Designing a nanobody against a DUF721 domain-containing protein

This site on a DUF721 domain-containing protein from Gammaproteobacteria mixes greasy and charged chemistry. Leucines and phenylalanines sit among lysines and an aspartate, so a binder has to cover hydrocarbon without stranding a charge away from water. All structures and binding outcomes here were predicted by computer, and none was measured.

Target: MQDKTKGNPRNFKVGSNLSDLFEKAKEHNHLNALIKAEFSDQFKGLNLCFLGSQSATLLAKNSSIAFRAEKQKKQLLSLIKKIDGLTNIKSISIKVDKKN

Starting nanobody: QVQLQESGGGLVQAGGSLRLSCAASGRTVSDLVLGWFRQAPGTEREFVAAIDGSSGSTYYADSVKGRFTISIDKAKNTVYLQMNSLKPEDTAVYYCAAIELRDGYIIGLYWGQGTQVTVSS

The two are predicted to dock like this:
Amino acid sequence: MQDKTKGNPRNFKVGSNLSDLFEKAKEHNHLNALIKAEFSDQFKGLNLCFLGSQSATLLAKNSSIAFRAEKQKKQLLSLIKKIDGLTNIKSISIKVDKKN
Amino acid sequence: QVQLQESGGGLVQAGGSLRLSCAASGRTVSDLVLGWFRQAPGTEREFVAAIDGSSGSTYYADSVKGRFTISIDKAKNTVYLQMNSLKPEDTAVYYCAAIELRDGYIIGLYWGQGTQVTVSS
């Protein structure tokens, strides 16, 4: 049984070598691109941040985008579940990008 | 968001040395895991070396271990690849790459445009 590692949502295991981290980052980029292709204009400014076994965390560019996304989590979830390999996602969390 | 600009590529004789530079902007290298990849014609892009900007930990492909050194200059926000004892099989386009992490989460992967390294016999 494989557990999610704490603080490493993209299946990155603590202690893995740095080349493995780059392989996981390539997968993250690919999935984020697929997710964004499913989004409408009203969800612009959301990016994949964390992908757990049944959860996804999206990073919002600012508080306005986050507020709108929070109100429409059900629609966001249905869009994400269209992606092959993500049909098992049951919940979405929204974080605000504090670096902007 | 993160932009990467490589430089330092060129033509060098086998046995020679070359230093590649990758200037990062948009984020401090301390928040990034930085790496070098290379691609020869007709091949897949392959991992060369990486450095964790926060800890300084490094990792190298077996083919370059002992010959190449990756390092960071935090004041210049730049990562380097010192390549010594170069061989013709090191000929490739070298790409800088960066992973932006936040609390262990992968936020993005960014690539430079590449710089050509040619090692002549």

Numbering is sequential along each chain, without an antibody scheme. Every change was made in the nanobody, and each trial was compared with the working design, the best one up to that point.

Trial 1. Y59→E in CDR2 came with G104→N in CDR3. Y59 had hydrogen-bonded to target N17 and lain against L18 and S19, while G104 only grazed target N8 and P9. The pair was predicted to strengthen binding and became the working design. E59 hydrogen-bonded to target S19 and the backbone of L18 and S19, plausibly because a carboxylate suits the exposed amides at a helix's start. N104 made no steady contact, but binder I106 gained a backbone hydrogen bond with target C49. Neither change could be credited alone.

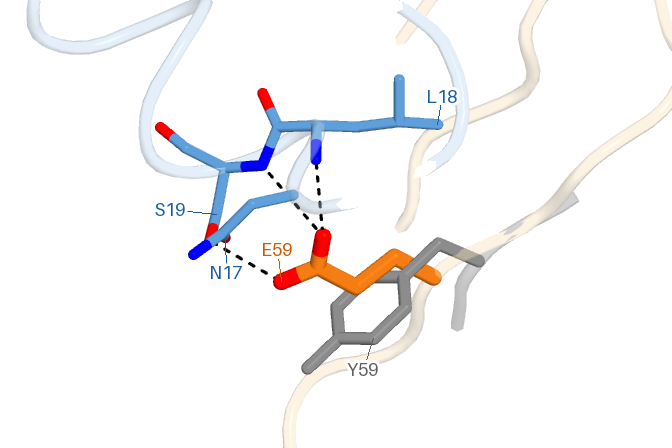
Y59→E beside target N17, L18 and S19, with the old side chain gray, the new one orange and target residues blue. Each close-up shows one of several predicted models, with close polar atoms joined by dashes; the text follows the consensus of the predictions, so the two can differ.

Trial 2. A50→L in CDR2 was paired with Y105→Q in CDR3. A50 had touched target L18 and F22, and Y105 had rested on target C49 and F50. Predicted affinity fell sharply. The nanobody shifted, L50 traded target F22 for S19, Q105 kept only F50, and the backbone bond to C49 disappeared. Crowding at position 50 or losing the ring at 105 could each have been responsible.

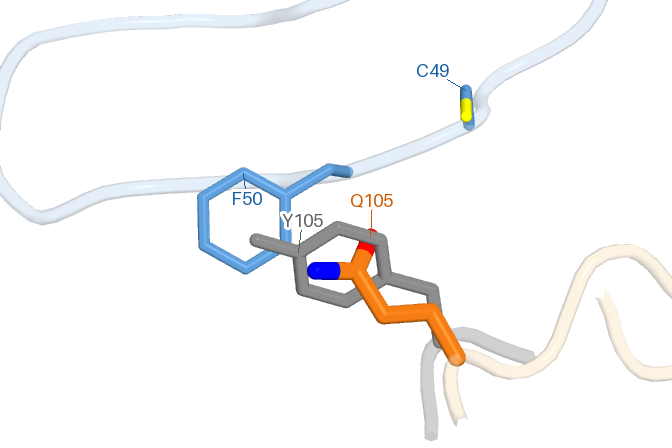
Y105→Q near target C49 and F50, with the old binder laid onto the new pose.

Trial 3. R102→T and I106→P both altered CDR3. R102 had formed a salt bridge with target D97. I106 had packed against target K24, A25 and H28, with backbone hydrogen bonds to H28 and C49. This variant was predicted to bind worse. In a shifted pose, T102 had no steady partner, and P106 touched target F12 and H28 but lost the C49 bond. Proline has no backbone NH to donate, which may have mattered alongside the missing salt bridge.

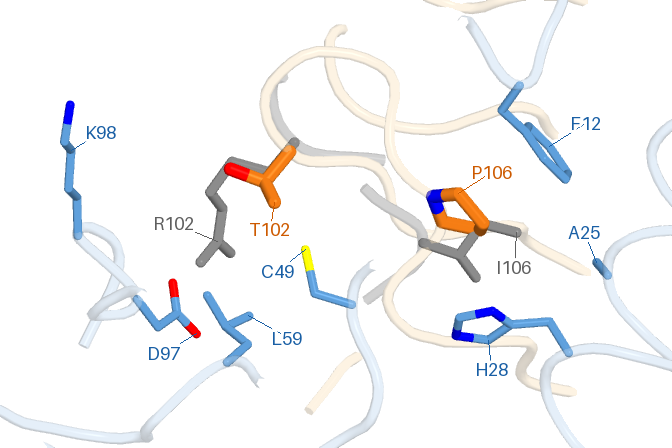
I106→P and R102→T, with target residues including F12, H28, C49 and D97.

Trial 4. E59→Y restored the original tyrosine, alongside I107→L in CDR3. E59 had been hydrogen-bonding to target L18 and S19, and I107 had only brushed target L59. Predicted affinity hardly moved, and the working design stayed. Y59 recovered its bond to target N17, while L107 remained just as distant a neighbor of L59. Unless the two changes offset each other, glutamate and tyrosine served about equally well, casting doubt on E59 as the source of the first gain.

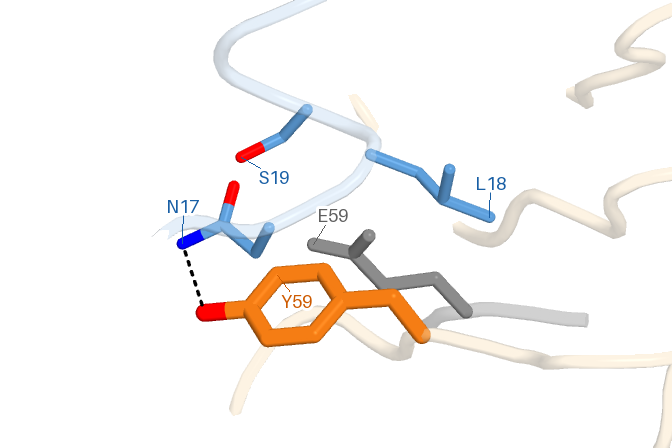
E59→Y beside target N17, L18 and S19.

Trial 5. I107→Y replaced the isoleucine that skimmed target L59. The change was predicted to strengthen binding and was carried forward. Y107 packed against target L59, K95 and D97, and binder R27 no longer sat close to the like charge of target K99. Tyrosine probably suited this mixed patch because its ring could reach leucine and the hydrocarbon stem of lysine while its hydroxyl tolerated nearby charges.

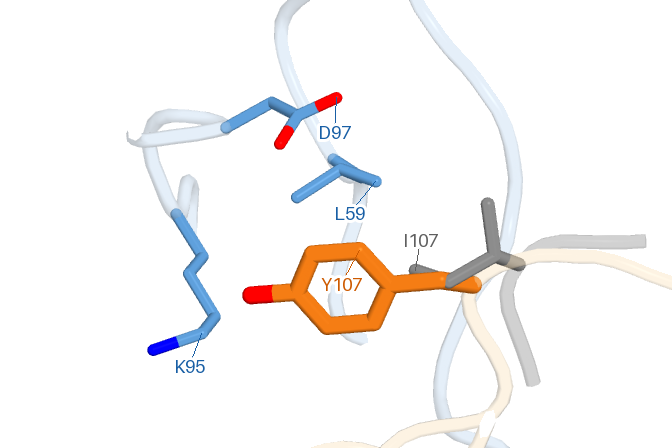
I107→Y with target L59, K95 and D97.

Trial 6. R102→K and L109→V were tried together in CDR3. R102 had bonded to target D97 and the backbone of K98, and L109 had covered target F22, A25 and K26. The prediction was for much weaker binding. K102 kept the charge but held no steady contact, and V109 reached only A25. Both changes looked conservative, yet lysine lacks arginine's spread of hydrogen-bond donors and valine is shorter than leucine. Either loss may have counted.

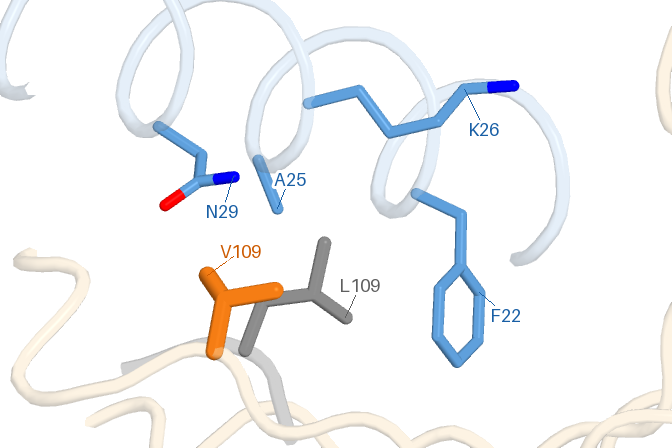
L109→V with target F22, A25, K26 and N29.

Trial 7. G35→L in CDR1 accompanied L101→D in CDR3. G35 had been just within reach of target F22, and L101 had leaned on target L21. Predicted affinity dropped steeply. The pose moved, leaving L35 grazing target L18 and D101 against P9, while binder V33 lost target F22. Added bulk at 35 and a charge in place of a greasy contact were both plausible causes.

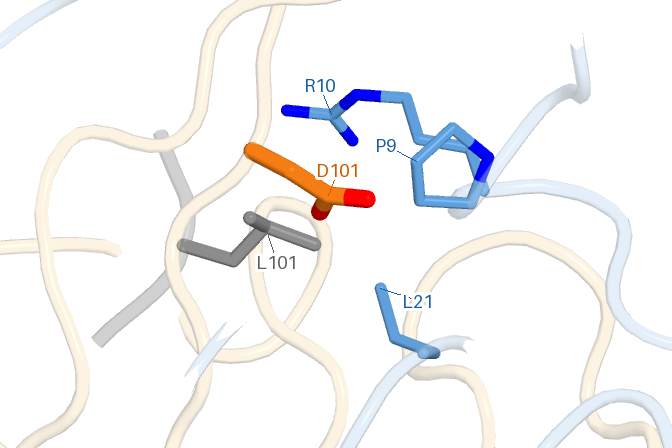
L101→D with target P9, R10 and L21.

Trial 8. D52→L changed a CDR2 residue that had scarcely met target L18. Predicted binding was essentially unchanged, so the leucine was not kept. L52 did pack against L18, and binder L101 picked up target F12. Evidently, extra hydrophobic contact did not guarantee a predicted gain.

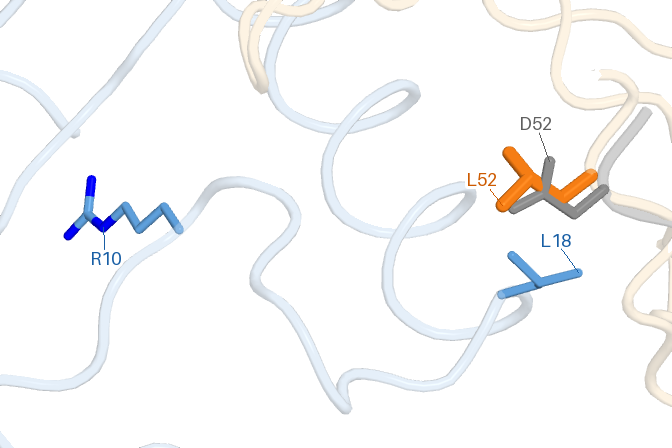
D52→L near target R10 and L18.

Trial 9. S54→N altered a CDR2 serine with no lasting target contact. The variant was predicted to bind about as well as the working design, which was retained. N54 found no partner either, suggesting that this position lay outside the interface.

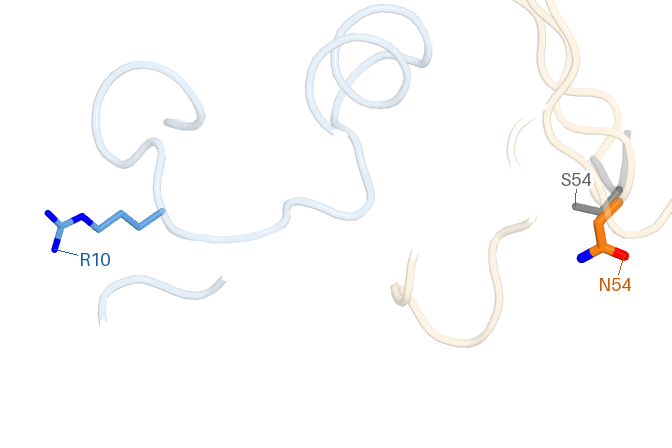
S54→N, shown with target R10.

Trial 10. D31→E in CDR1 was combined with N104→Q in CDR3. By this stage D31 had no steady contact, and N104 lay against target N11. Predicted affinity rose, and both changes entered the working design. E31 still had no partner, whereas Q104 packed on target F50. Glutamine's extra reach may have helped, though it was not tested alone. Binder R102 lost its salt bridge with target D97, so that bridge appeared dispensable here.

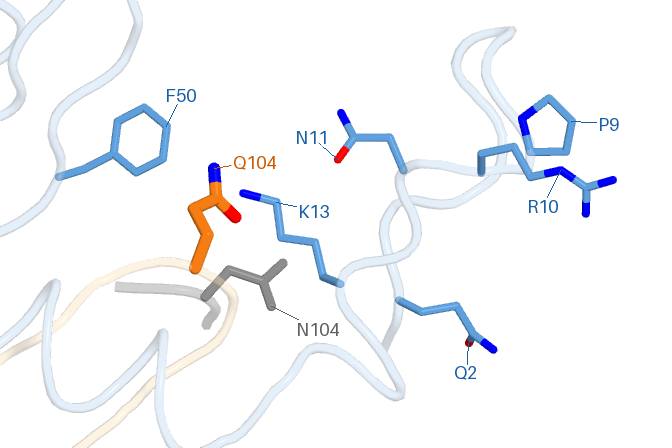
N104→Q with target residues including N11 and F50.

Trial 11. G35→T and D52→G replaced residues that had only marginally touched target F22 and L18, respectively. Together they were predicted to weaken binding greatly. T35 made no steady contact and G52 grazed target V14. Elsewhere, binder V33, F37 and Q104 lost target F22, K26 and F50, respectively. The changed residues' own contacts explained little, but crowding at 35 or a looser CDR2 might have disturbed the binding face.

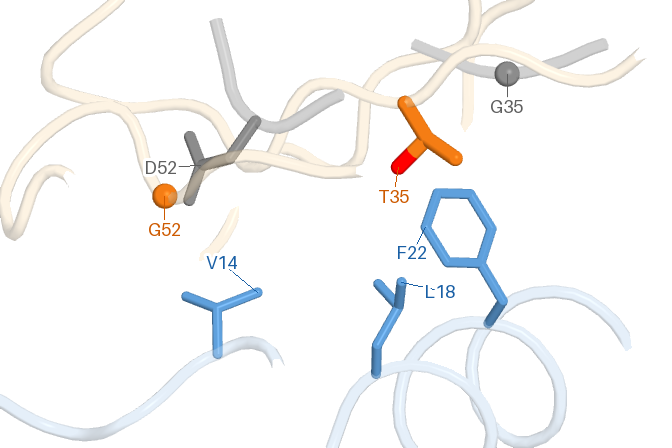
D52→G and G35→T with target V14, L18 and F22.

Trial 12. L101→S replaced the leucine resting on target L21. The design was predicted to bind far worse. S101 touched target F12 instead, and binder V33, I106 and Y107 lost target L21, K24 and K95, respectively. Leucine probably helped seat CDR3 against the helix, a job poorly suited to serine or to the aspartate tried earlier.

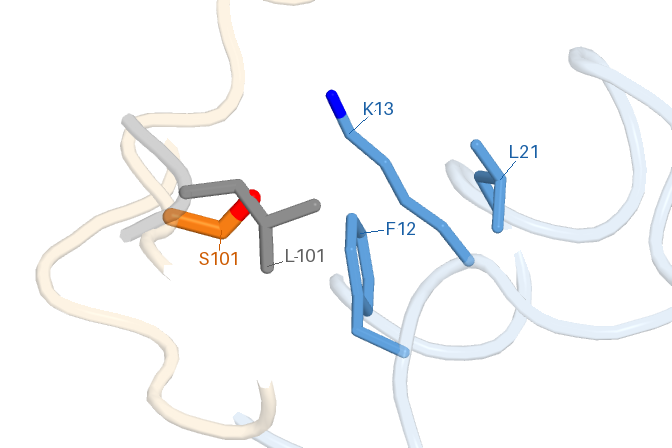
L101→S with target F12, K13 and L21.

Trial 13. Y107→D exchanged the ring lying across target L59, K95 and D97 for a short acid. Predicted affinity fell a long way. D107 barely reached L59, and binder Q104 and Y105 lost contacts on the target's strands. The return of binder R102's salt bridge did not compensate. The likely cost was lost packing, perhaps compounded by a negative charge near target D97.

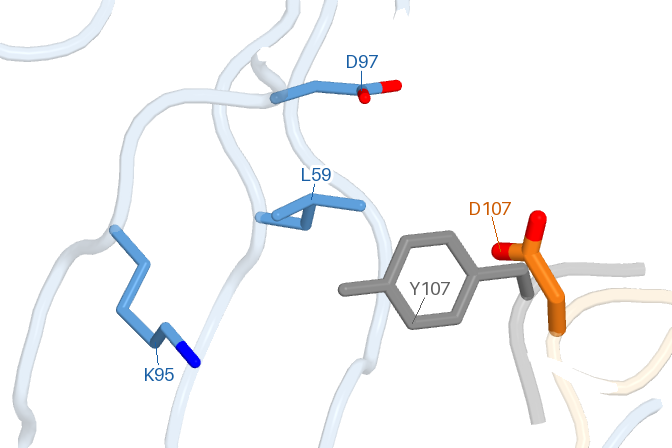
Y107→D with target L59, K95 and D97.

Trial 14. I106→T changed the residue that packed against target L21, K24, A25 and H28 while its backbone bonded to C49. The variant was predicted to bind much worse. No reliable pose emerged, so its contacts could not be read. Threonine keeps isoleucine's branching but is smaller and polar, which suggested that this spot needed hydrophobic bulk.

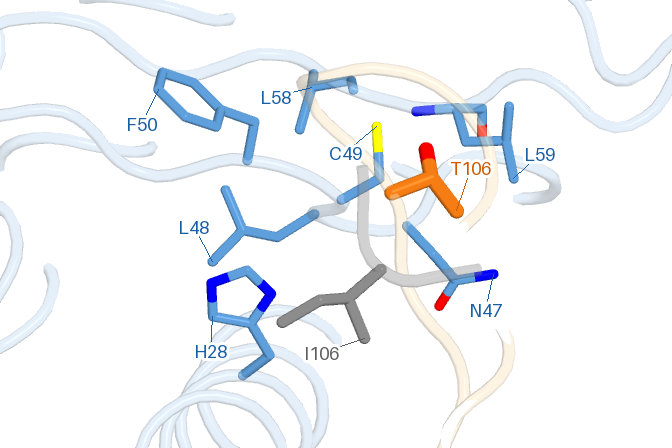
I106→T laid onto the earlier design's pose, with target residues including H28, L48, C49 and F50.

Trial 15. I106→P was paired with Y107→S. I106 had linked the target's helix to C49, and Y107 had covered target L59, K95 and D97. A large fall in predicted affinity followed. The nanobody shifted, P106 touched target F12, K24 and A25 without the C49 bond, and S107 made only a backbone hydrogen bond to target H28. Losing either anchor could plausibly have unseated the loop.

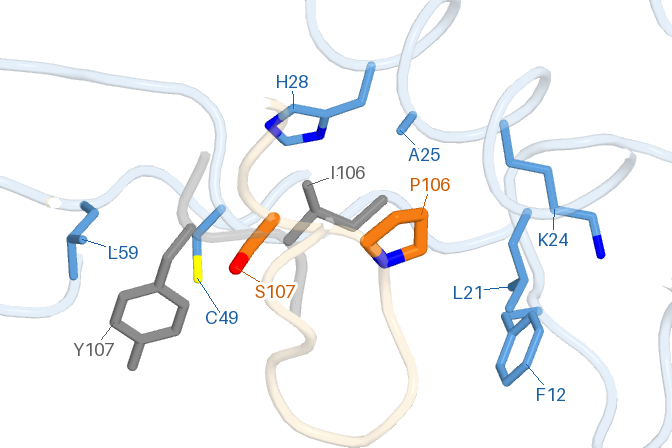
I106→P and Y107→S with target residues including F12, K24, A25, H28, C49 and L59.

Trial 16. Y107→S came with L109→M. Y107 had lain over target L59, K95 and D97, and L109 against target F22, A25, K26 and N29. This pair was predicted to weaken binding severely. M109 preserved most of leucine's packing and made a backbone hydrogen bond to N29, but S107 had no steady contact. That pointed toward the missing ring, although methionine's effect was not isolated.

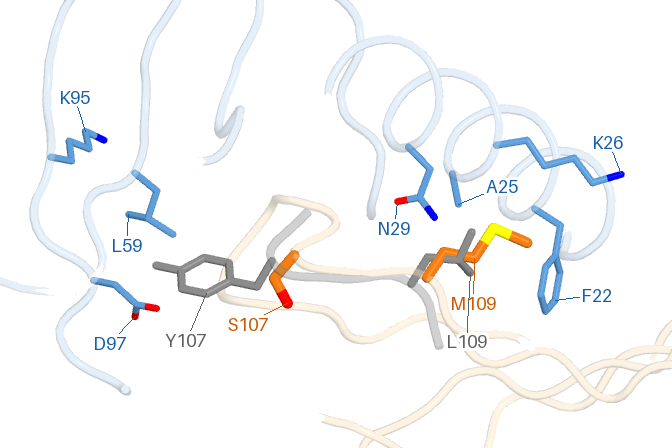
L109→M and Y107→S with target F22, A25, K26, N29, L59, K95 and D97.

The best design was the one from trial 10, carrying D31→E, Y59→E, G104→Q and I107→Y. It was predicted to bind far better than the starting nanobody, with a confidently modelled interface.

Final nanobody: QVQLQESGGGLVQAGGSLRLSCAASGRTVSELVLGWFRQAPGTEREFVAAIDGSSGSTEYADSVKGRFTISIDKAKNTVYLQMNSLKPEDTAVYYCAAIELRDQYIYGLYWGQGTQVTVSS

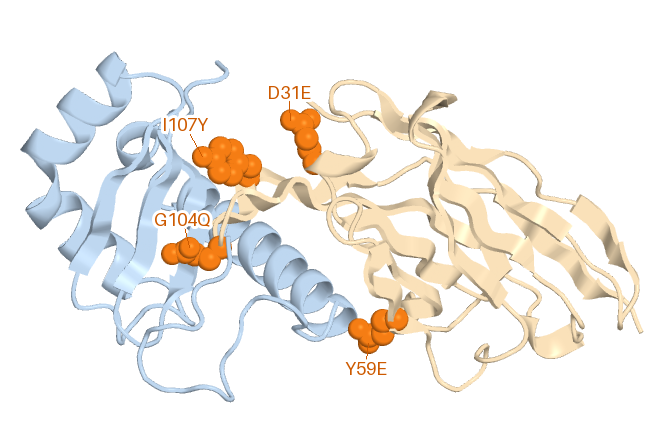
The final complex, with the target pale blue, the binder pale orange and side chains that differ from the start as orange spheres.

The predictions favored a binder that covered the target's helix around L21, F22 and A25 with hydrophobic side chains while reaching the neighboring strands through CDR3. Single changes gave the clearest support for leucine at binder 101 against target L21, isoleucine at 106 against the helix with its backbone bonded to C49, and tyrosine at 107 across L59, K95 and D97. Binder V33, F37, I99 and L109 completed the helix contacts, and Q104 and Y105 met target F50, though their individual worth was less certain. Binder position 59 appeared to accept glutamate or tyrosine beside target N17 to S19.

The main thing the predictions disfavored was a small polar or acidic residue at binder 101, 106 or 107. Proline at 106, larger residues at 35 or 50, glutamine at 105 and valine at 109 also called for caution, although each was tested only in pairs.